Researcher: Which surface of the target does this binder cover? The target is the putative pre-16S rRNA nuclease of Mycoplasma pneumoniae, and the design is a 75-residue minibinder.

Target sequence: MQYILGIDFGLKRIGTALVNTIDRFPSPFRVFAVQNNLQQAVNTLFKDLKQAGYELVQIVIGFPHFHYQSSIQVSIHKFVELIKTRFNVPVTLIDESGTTSEVKANLQELGLKNRTFKKAKDTLAATLILERFLNQQKPN

Starting binder: GLAQLALARLREKVAGRPPDDEDVLIDYRFFLWQLRQRIDRAEPGSPEWNDLVEAYAQVSPDPRAAREEYARRLA

The two are predicted to dock like this:
């Protein structure tokens, strides 16, 4: 079974989601703490996916075009290079503008408690990134 | 259809975990959200739409009300 990995990059936490290429329904995977060591976070992500038996064919990373803070822009470029080096699969960047607001609004509709939302927000944002990617690949 | 396959995969993913597990609840809640979004984009009454609505009903707390909601949209 082949999968696409979705990633919501943050300076402190990395949210992830997976979608198999057959049913095309993205689902949350895990949150990885950065702890001032981006390489170790990428290595942990790689080990977790390998241990779970996920075969990747592509990685999709959300790119925050409206984040003009120099630190996050530098960090996300470094993160992308580490991902490309570690995983050796195609990496696609997708515009994630407004995903945090979209997650919050839609999950309020679902009735999730605020504590549950805070725990889940990073993986759900990654799941929405995959949904956006799949919608851009409409078969017609 | 693909929604039924996705539901079967979700049930396999959460198999053996407590039903009140916070991650299980998040997974099902998000799956319900995905189904609603896809139903809204699909052609009402199409095979894709029917597959989505049936999956939505199967995971809803009130399957009958869920089916009736979307049946009214066909009228």
């Amino acid at each position: 079974m082949q999968y696409i990995l979705g990633i919501d990059f943050g300076l402190k936490r990395i949210g992830t989601a997976l979608v198999n290429t057959i049913d095309r329904f993205p689902s949350p995977f895990r949150v990885f703490a950065v702890q001032n060591n981006l390489q170790q976070a990428v290595n942990t992500l790689f080990k977790d996916l390998k241990q779970a038996g996920y075969e990747l064919v592509q990685i999709v990373i959300g790119f925050p075009h409206f984040h003009y803070q120099s630190s996050i822009q530098v960090s996300i470029h470094k993160f992308v290079e580490l991902i490309k080096t570690r995983f050796n699969v195609p990496v696609t960047l997708i515009d994630e503008s407004g995903t945090t607001s979209e997650v919050k609004a839609n999950l309020q509709e679902l009735g999730l408690k605020n504590r549950t939302f805070k725990k889940a927000k990073d993986t759900l944002a990654a799941t929405l990134i995959l949904e956006r990617f799949l919608n851009q690949q409409k078969p017609n | 259809g693909l929604a039924q396959l996705a539901l079967a995969r979700l049930r396999e993913k959460v198999a053996g975990r407590p039903p009140d597990d916070e991650d299980v609840l998040i997974d099902y809640r998000f799956f319900l959200w995905q189904l609603r979004q896809r139903i809204d984009r699909a052609e009402p009454g199409s095979p894709e739409w029917n597959d989505l609505v049936e999956a939505y009903a199967q995971v809803s707390p009130d399957p009958r009300a869920a089916r009736e909601e979307y049946a009214r949209r066909l009228a």

Modeller: It covers a loop and strand from target D23 to P28, and a largely helical face that includes target L112, L124 and E131. The binder's second helix makes most of the contacts, with help from the first. Every structure and binding effect discussed here is computed, not measured.

Researcher: Is the F31->W variant a stronger or weaker binder than the starting design?

Modeller: Weaker, by prediction. Either ring at this second-helix position rests on target F25, but with tryptophan, binder E22 loses its salt bridge to target K119 and binder Q34 its hydrogen bond to target E131. Binder R41 gains a bridge to that glutamate. The larger ring may disturb the fit, and the starting design remains the current lead.

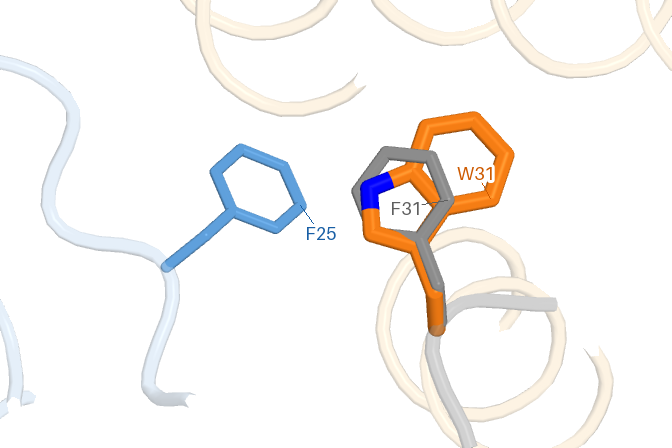
F31->W beside target F25, with the old side chain gray, the new one orange and target residues blue. Only one of the repeated predictions is pictured each time, with dashes for its possible hydrogen bonds; the description keeps to bonds found in a majority of the models.

Researcher: What does R38->L do to the interaction?

Modeller: It is predicted to loosen it greatly. Binder R38, on the second helix, hydrogen-bonds to the backbone of target R24, lies against target F25 and pairs with target E131. Leucine can make neither polar contact, a plausible cause, though the variant cannot be placed reliably enough to say what it touches.

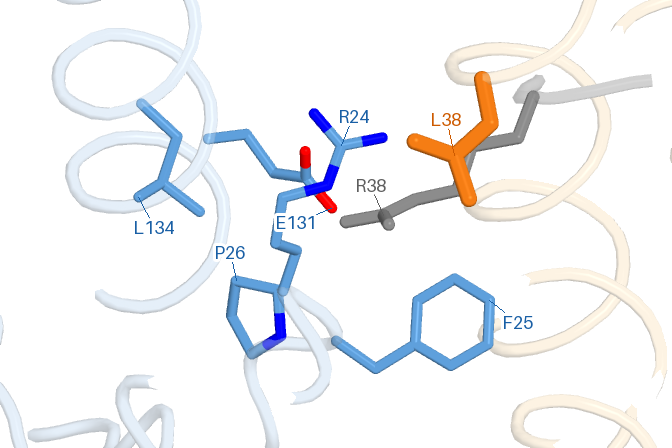
R38->L with target R24, F25 and E131.

Researcher: How does R38->Q fare against the current lead?

Modeller: It fares worse in the predictions. Glutamine still meets target F25, but the backbone hydrogen bond and the salt bridge are gone. Polarity alone seems a poor substitute for arginine's reach and charge.

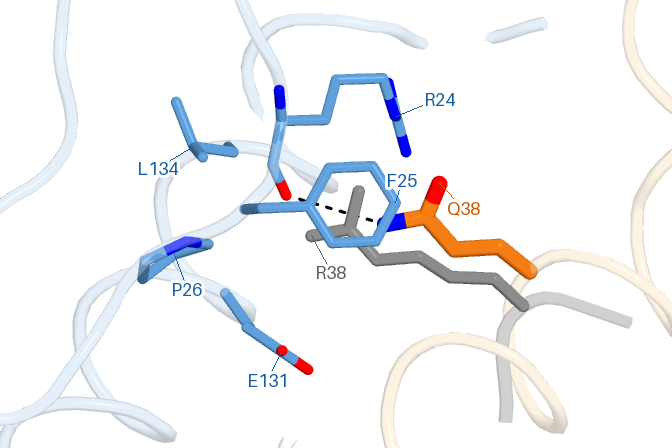
R38->Q with target R24, F25 and E131.

Researcher: Does R38->I hurt or help?

Modeller: It hurts predicted binding badly. Isoleucine keeps only the contact with target F25, and the binder shifts. Its L5 replaces its A6 against target D23, and its R9 reaches target F25 and S27. Binder K13 lets go of the target P28 backbone, and binder E22 loses its bridge to target K119. This suggests that the arginine helps position the whole binder.

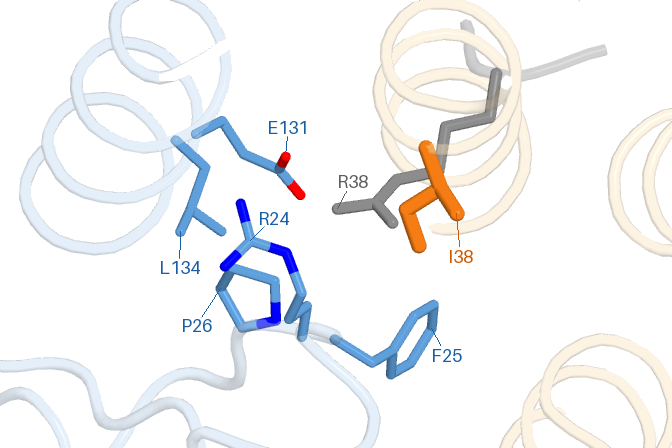
R38->I with target R24, F25 and E131.

Researcher: Is Q34->Y worse at binding than the current lead?

Modeller: No, it is computed to be about equivalent, and is not kept. Binder Q34, on the second helix, touches target F25 and hydrogen-bonds to target E131 and the P26 backbone. Tyrosine simply lies against all three. Binder R38 loses both polar contacts and binder R36 its bridge to target E109, while binder R41 pairs with target E131. That pairing and the ring's broad surface may offset the losses.

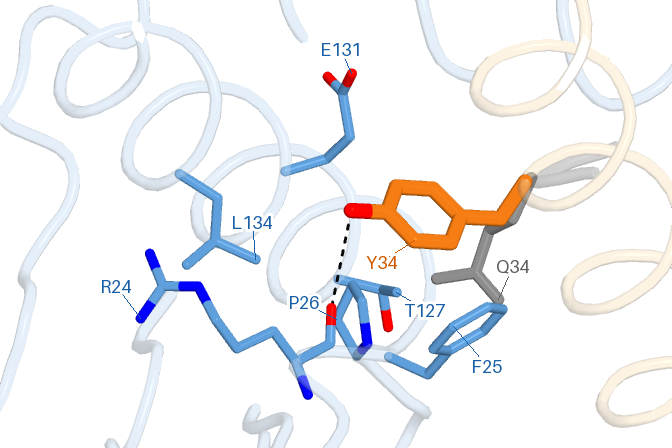
Q34->Y among target F25, P26 and E131.

Researcher: Does R29->F retain, exceed or fall short of the current lead's binding?

Modeller: It exceeds it in the predictions and becomes the current lead. Arginine at this second-helix site touches only target L112, whereas phenylalanine spreads across target L110, G111 and L112. An aromatic ring probably suits that nonpolar patch better than a charged group. Binder E22, I26 and W33 also gain packing against target K119, L112 and V103, respectively, although binder R36 loses its bridge to target E109.

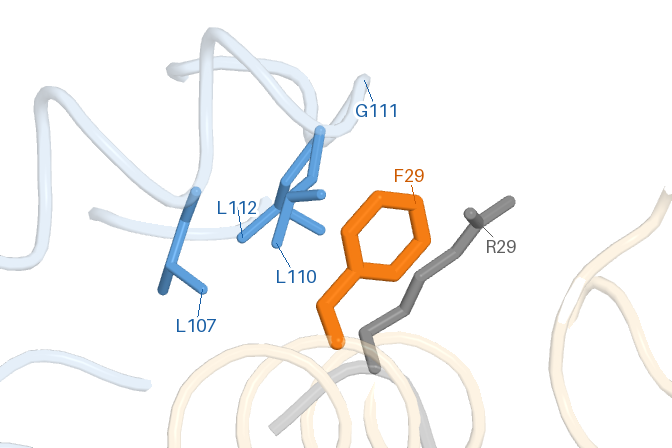
R29->F beside target L110, G111 and L112.

Researcher: With binder F29 in place, is D27->E stronger or weaker?

Modeller: Neither, its modelled binding is about on par. This second-helix aspartate only grazes target P28, and glutamate grazes target S27 as well. Binder E22 loses its packing against target K119. The extra length seems to find nothing substantial, and the aspartate stays.

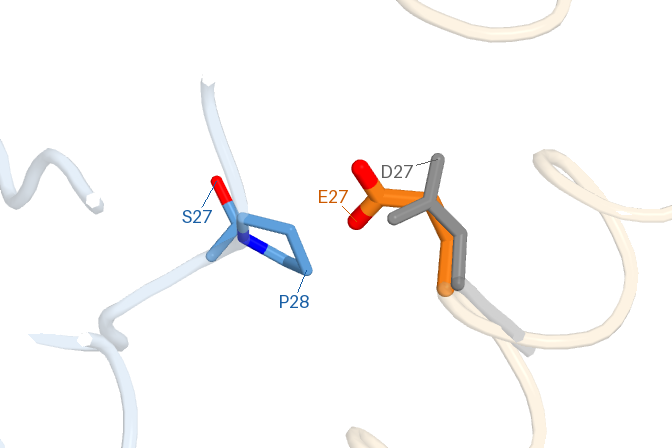
D27->E near target S27 and P28.

Researcher: What does Q34->E do to the interaction?

Modeller: It loosens the predicted interaction. Glutamate still touches target F25, but lacks the amide that donates hydrogen bonds to the target's P26 backbone and E131. It also puts a negative charge beside that E131, which is probably repulsive. Farther away, binder D23 replaces binder E22 as the partner of target K119, binder I26 leaves target L124, and binder F29 reaches target N106.

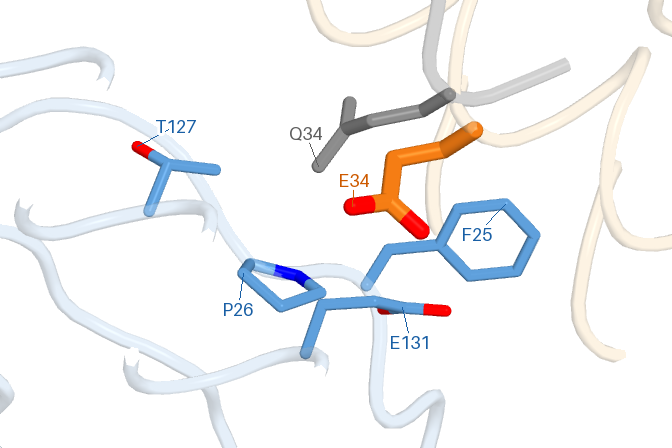
Q34->E with target F25, P26 and E131.

Researcher: How does the F30->V step fare?

Modeller: It fares better, by prediction, so the current lead now carries R29->F/F30->V. Phenylalanine here on the second helix contacts target V103, L124, T127, L128 and E131, while valine rests only on target P28. Binder I26 also leaves target L124, and binder R41 loses a hydrogen bond to target N135. The contacts don't explain the gain, though the ring may have been crowding the interface.

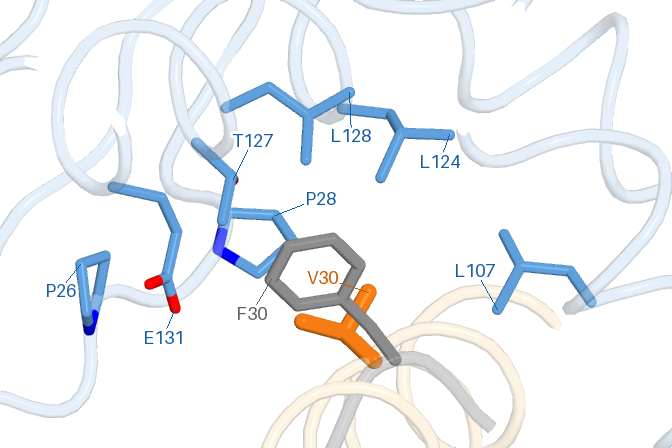
F30->V among target P28, L124, T127, L128 and E131.

Researcher: Does R9->S hurt or help?

Modeller: Neither, as far as predicted binding goes. Binder R9, on the first helix, forms a salt bridge with target D23, which serine hardly reaches. The bridge appears dispensable, as is common when water competes for the charges. The current lead is unchanged.

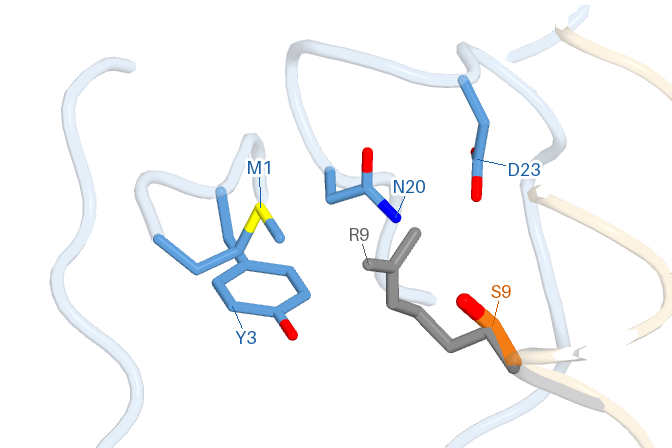
R9->S near target N20 and D23.

Researcher: Is R38->A worse at binding than the current lead?

Modeller: Yes, it is predicted to be worse. Alanine makes no lasting contact, giving up target R24, F25 and E131. Binder W33 also loses touch with target E131, while binder I26 regains target L124. Since a small side chain also does worse, the likely problem shared by the swaps here is losing arginine's interactions.

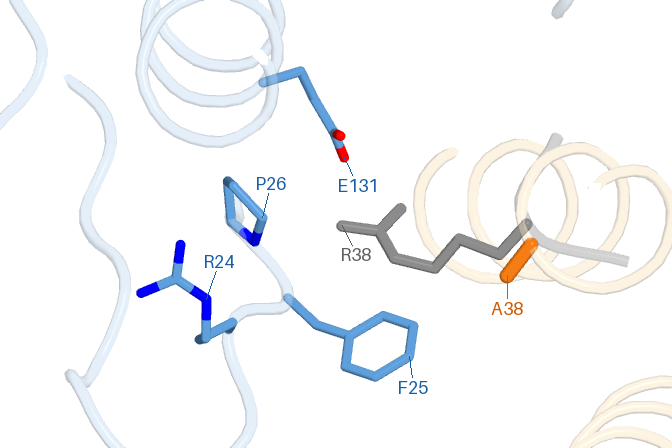
R38->A with target R24, F25 and E131.

Researcher: Does the binder swap D23->E retain, exceed or fall short of the current lead's binding?

Modeller: It is expected to retain it, and is not adopted. This second-helix aspartate only brushes target K119, and glutamate finds no stable partner, so there seems little to lose. Binder I26 again picks up target L124.

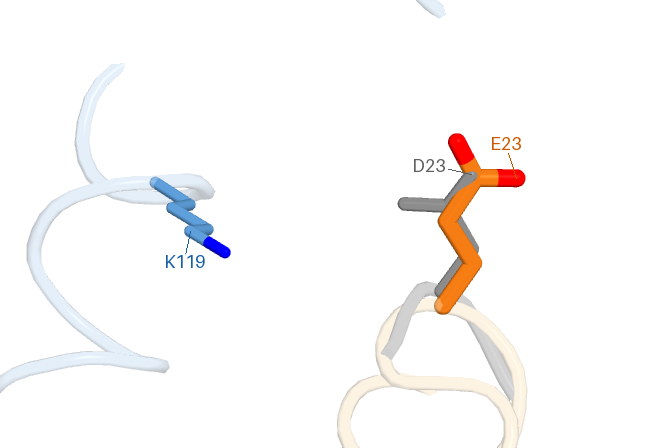
Binder D23->E near target K119.

Researcher: Is E68->R a stronger or weaker binder?

Modeller: Neither, it is modelled as about level with the current lead, which stands. The position lies on the binder's fourth helix, where neither side chain holds on to the target. That probably explains why even a charge reversal is tolerated.

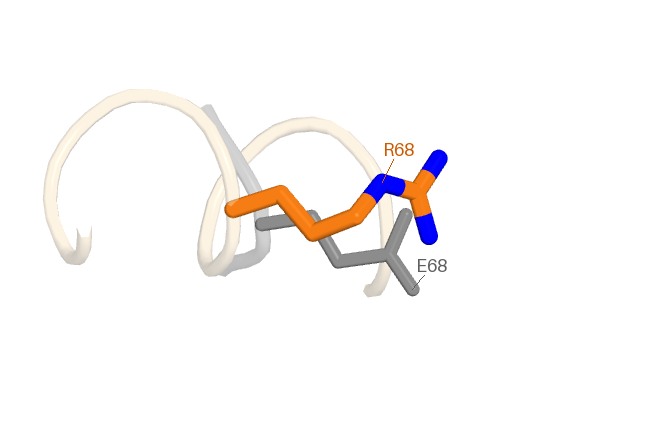
E68->R, with no target residue close enough to be drawn.

Researcher: What does D27->E do to the interaction now that binder V30 is present?

Modeller: Nothing notable; the predicted interaction holds. As before, aspartate skims target P28, and glutamate skims target S27 and P28. The smaller neighbour apparently opens no new opportunity, and the swap is left out.

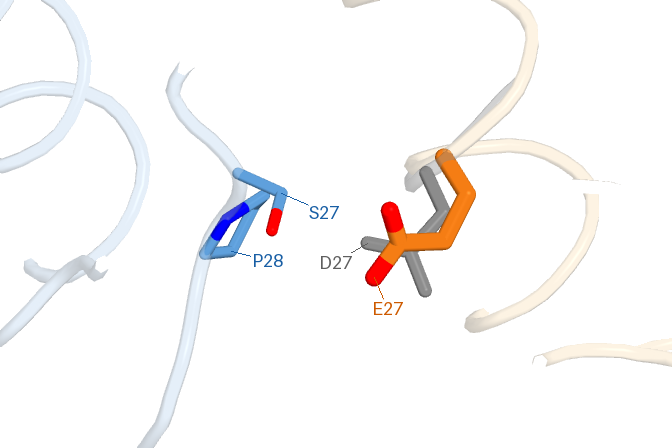
D27->E beside target S27 and P28.

Researcher: How does I26->L fare?

Modeller: About equally, by prediction. On the second helix, isoleucine lies against target L112, T116 and A120. Leucine keeps target A120 and trades the others for target P28 and L124, while binder E22 loses its packing on target K119. One set of largely nonpolar contacts seems as good as the other, and isoleucine stays.

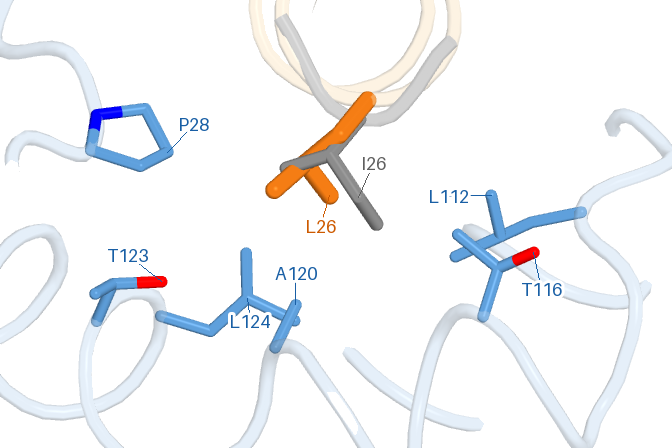
I26->L among target P28, L112, T116, A120 and L124.

Researcher: Does R41->Q hurt or help?

Modeller: Neither, in computed binding. Binder R41, on the second helix, sits near the like charge of target K138, and glutamine replaces that encounter with a hydrogen bond. The chemistry looks favourable, but perhaps water screens the charges and a flexible lysine offers little grip. The swap is not carried forward.

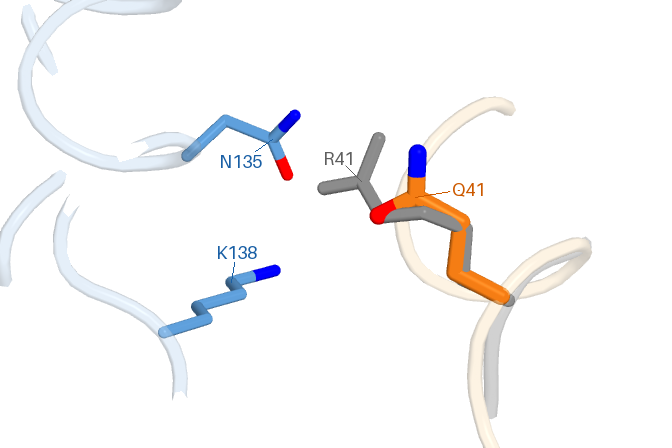
R41->Q near target N135 and K138.

Researcher: Which design comes out best overall?

Modeller: The R29->F/F30->V variant. It is predicted to bind better than the start, and its interface is modelled with confidence.

Final binder: GLAQLALARLREKVAGRPPDDEDVLIDYFVFLWQLRQRIDRAEPGSPEWNDLVEAYAQVSPDPRAAREEYARRLA

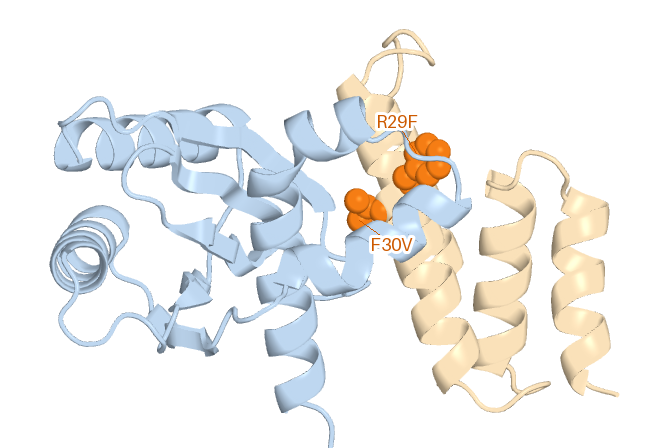
The whole final complex, with the target pale blue, the binder pale orange and the R29->F/F30->V side chains as orange spheres.

Researcher: So what does this target want from a binder?

Modeller: The predictions favour a second helix with both polar anchors and well-fitted nonpolar side chains. Binder position 38 prefers arginine, which reaches the target's R24 backbone, F25 and E131. Binder position 34 suits glutamine, with tyrosine about as good. At binder position 29, phenylalanine beats arginine over target L110 to L112, while at 30 the compact valine beats phenylalanine despite touching less.

Binder position 26 accepts isoleucine or leucine. Binder E22, W33 and L35 also sit in the interface, though no swap probes them, and the swaps at binder positions 9, 23, 27, 41 and 68 make little predicted difference.

The predictions argue against enlarging binder F31 to tryptophan, placing an acid at binder position 34 beside target E131, and replacing binder R38, especially with leucine or isoleucine.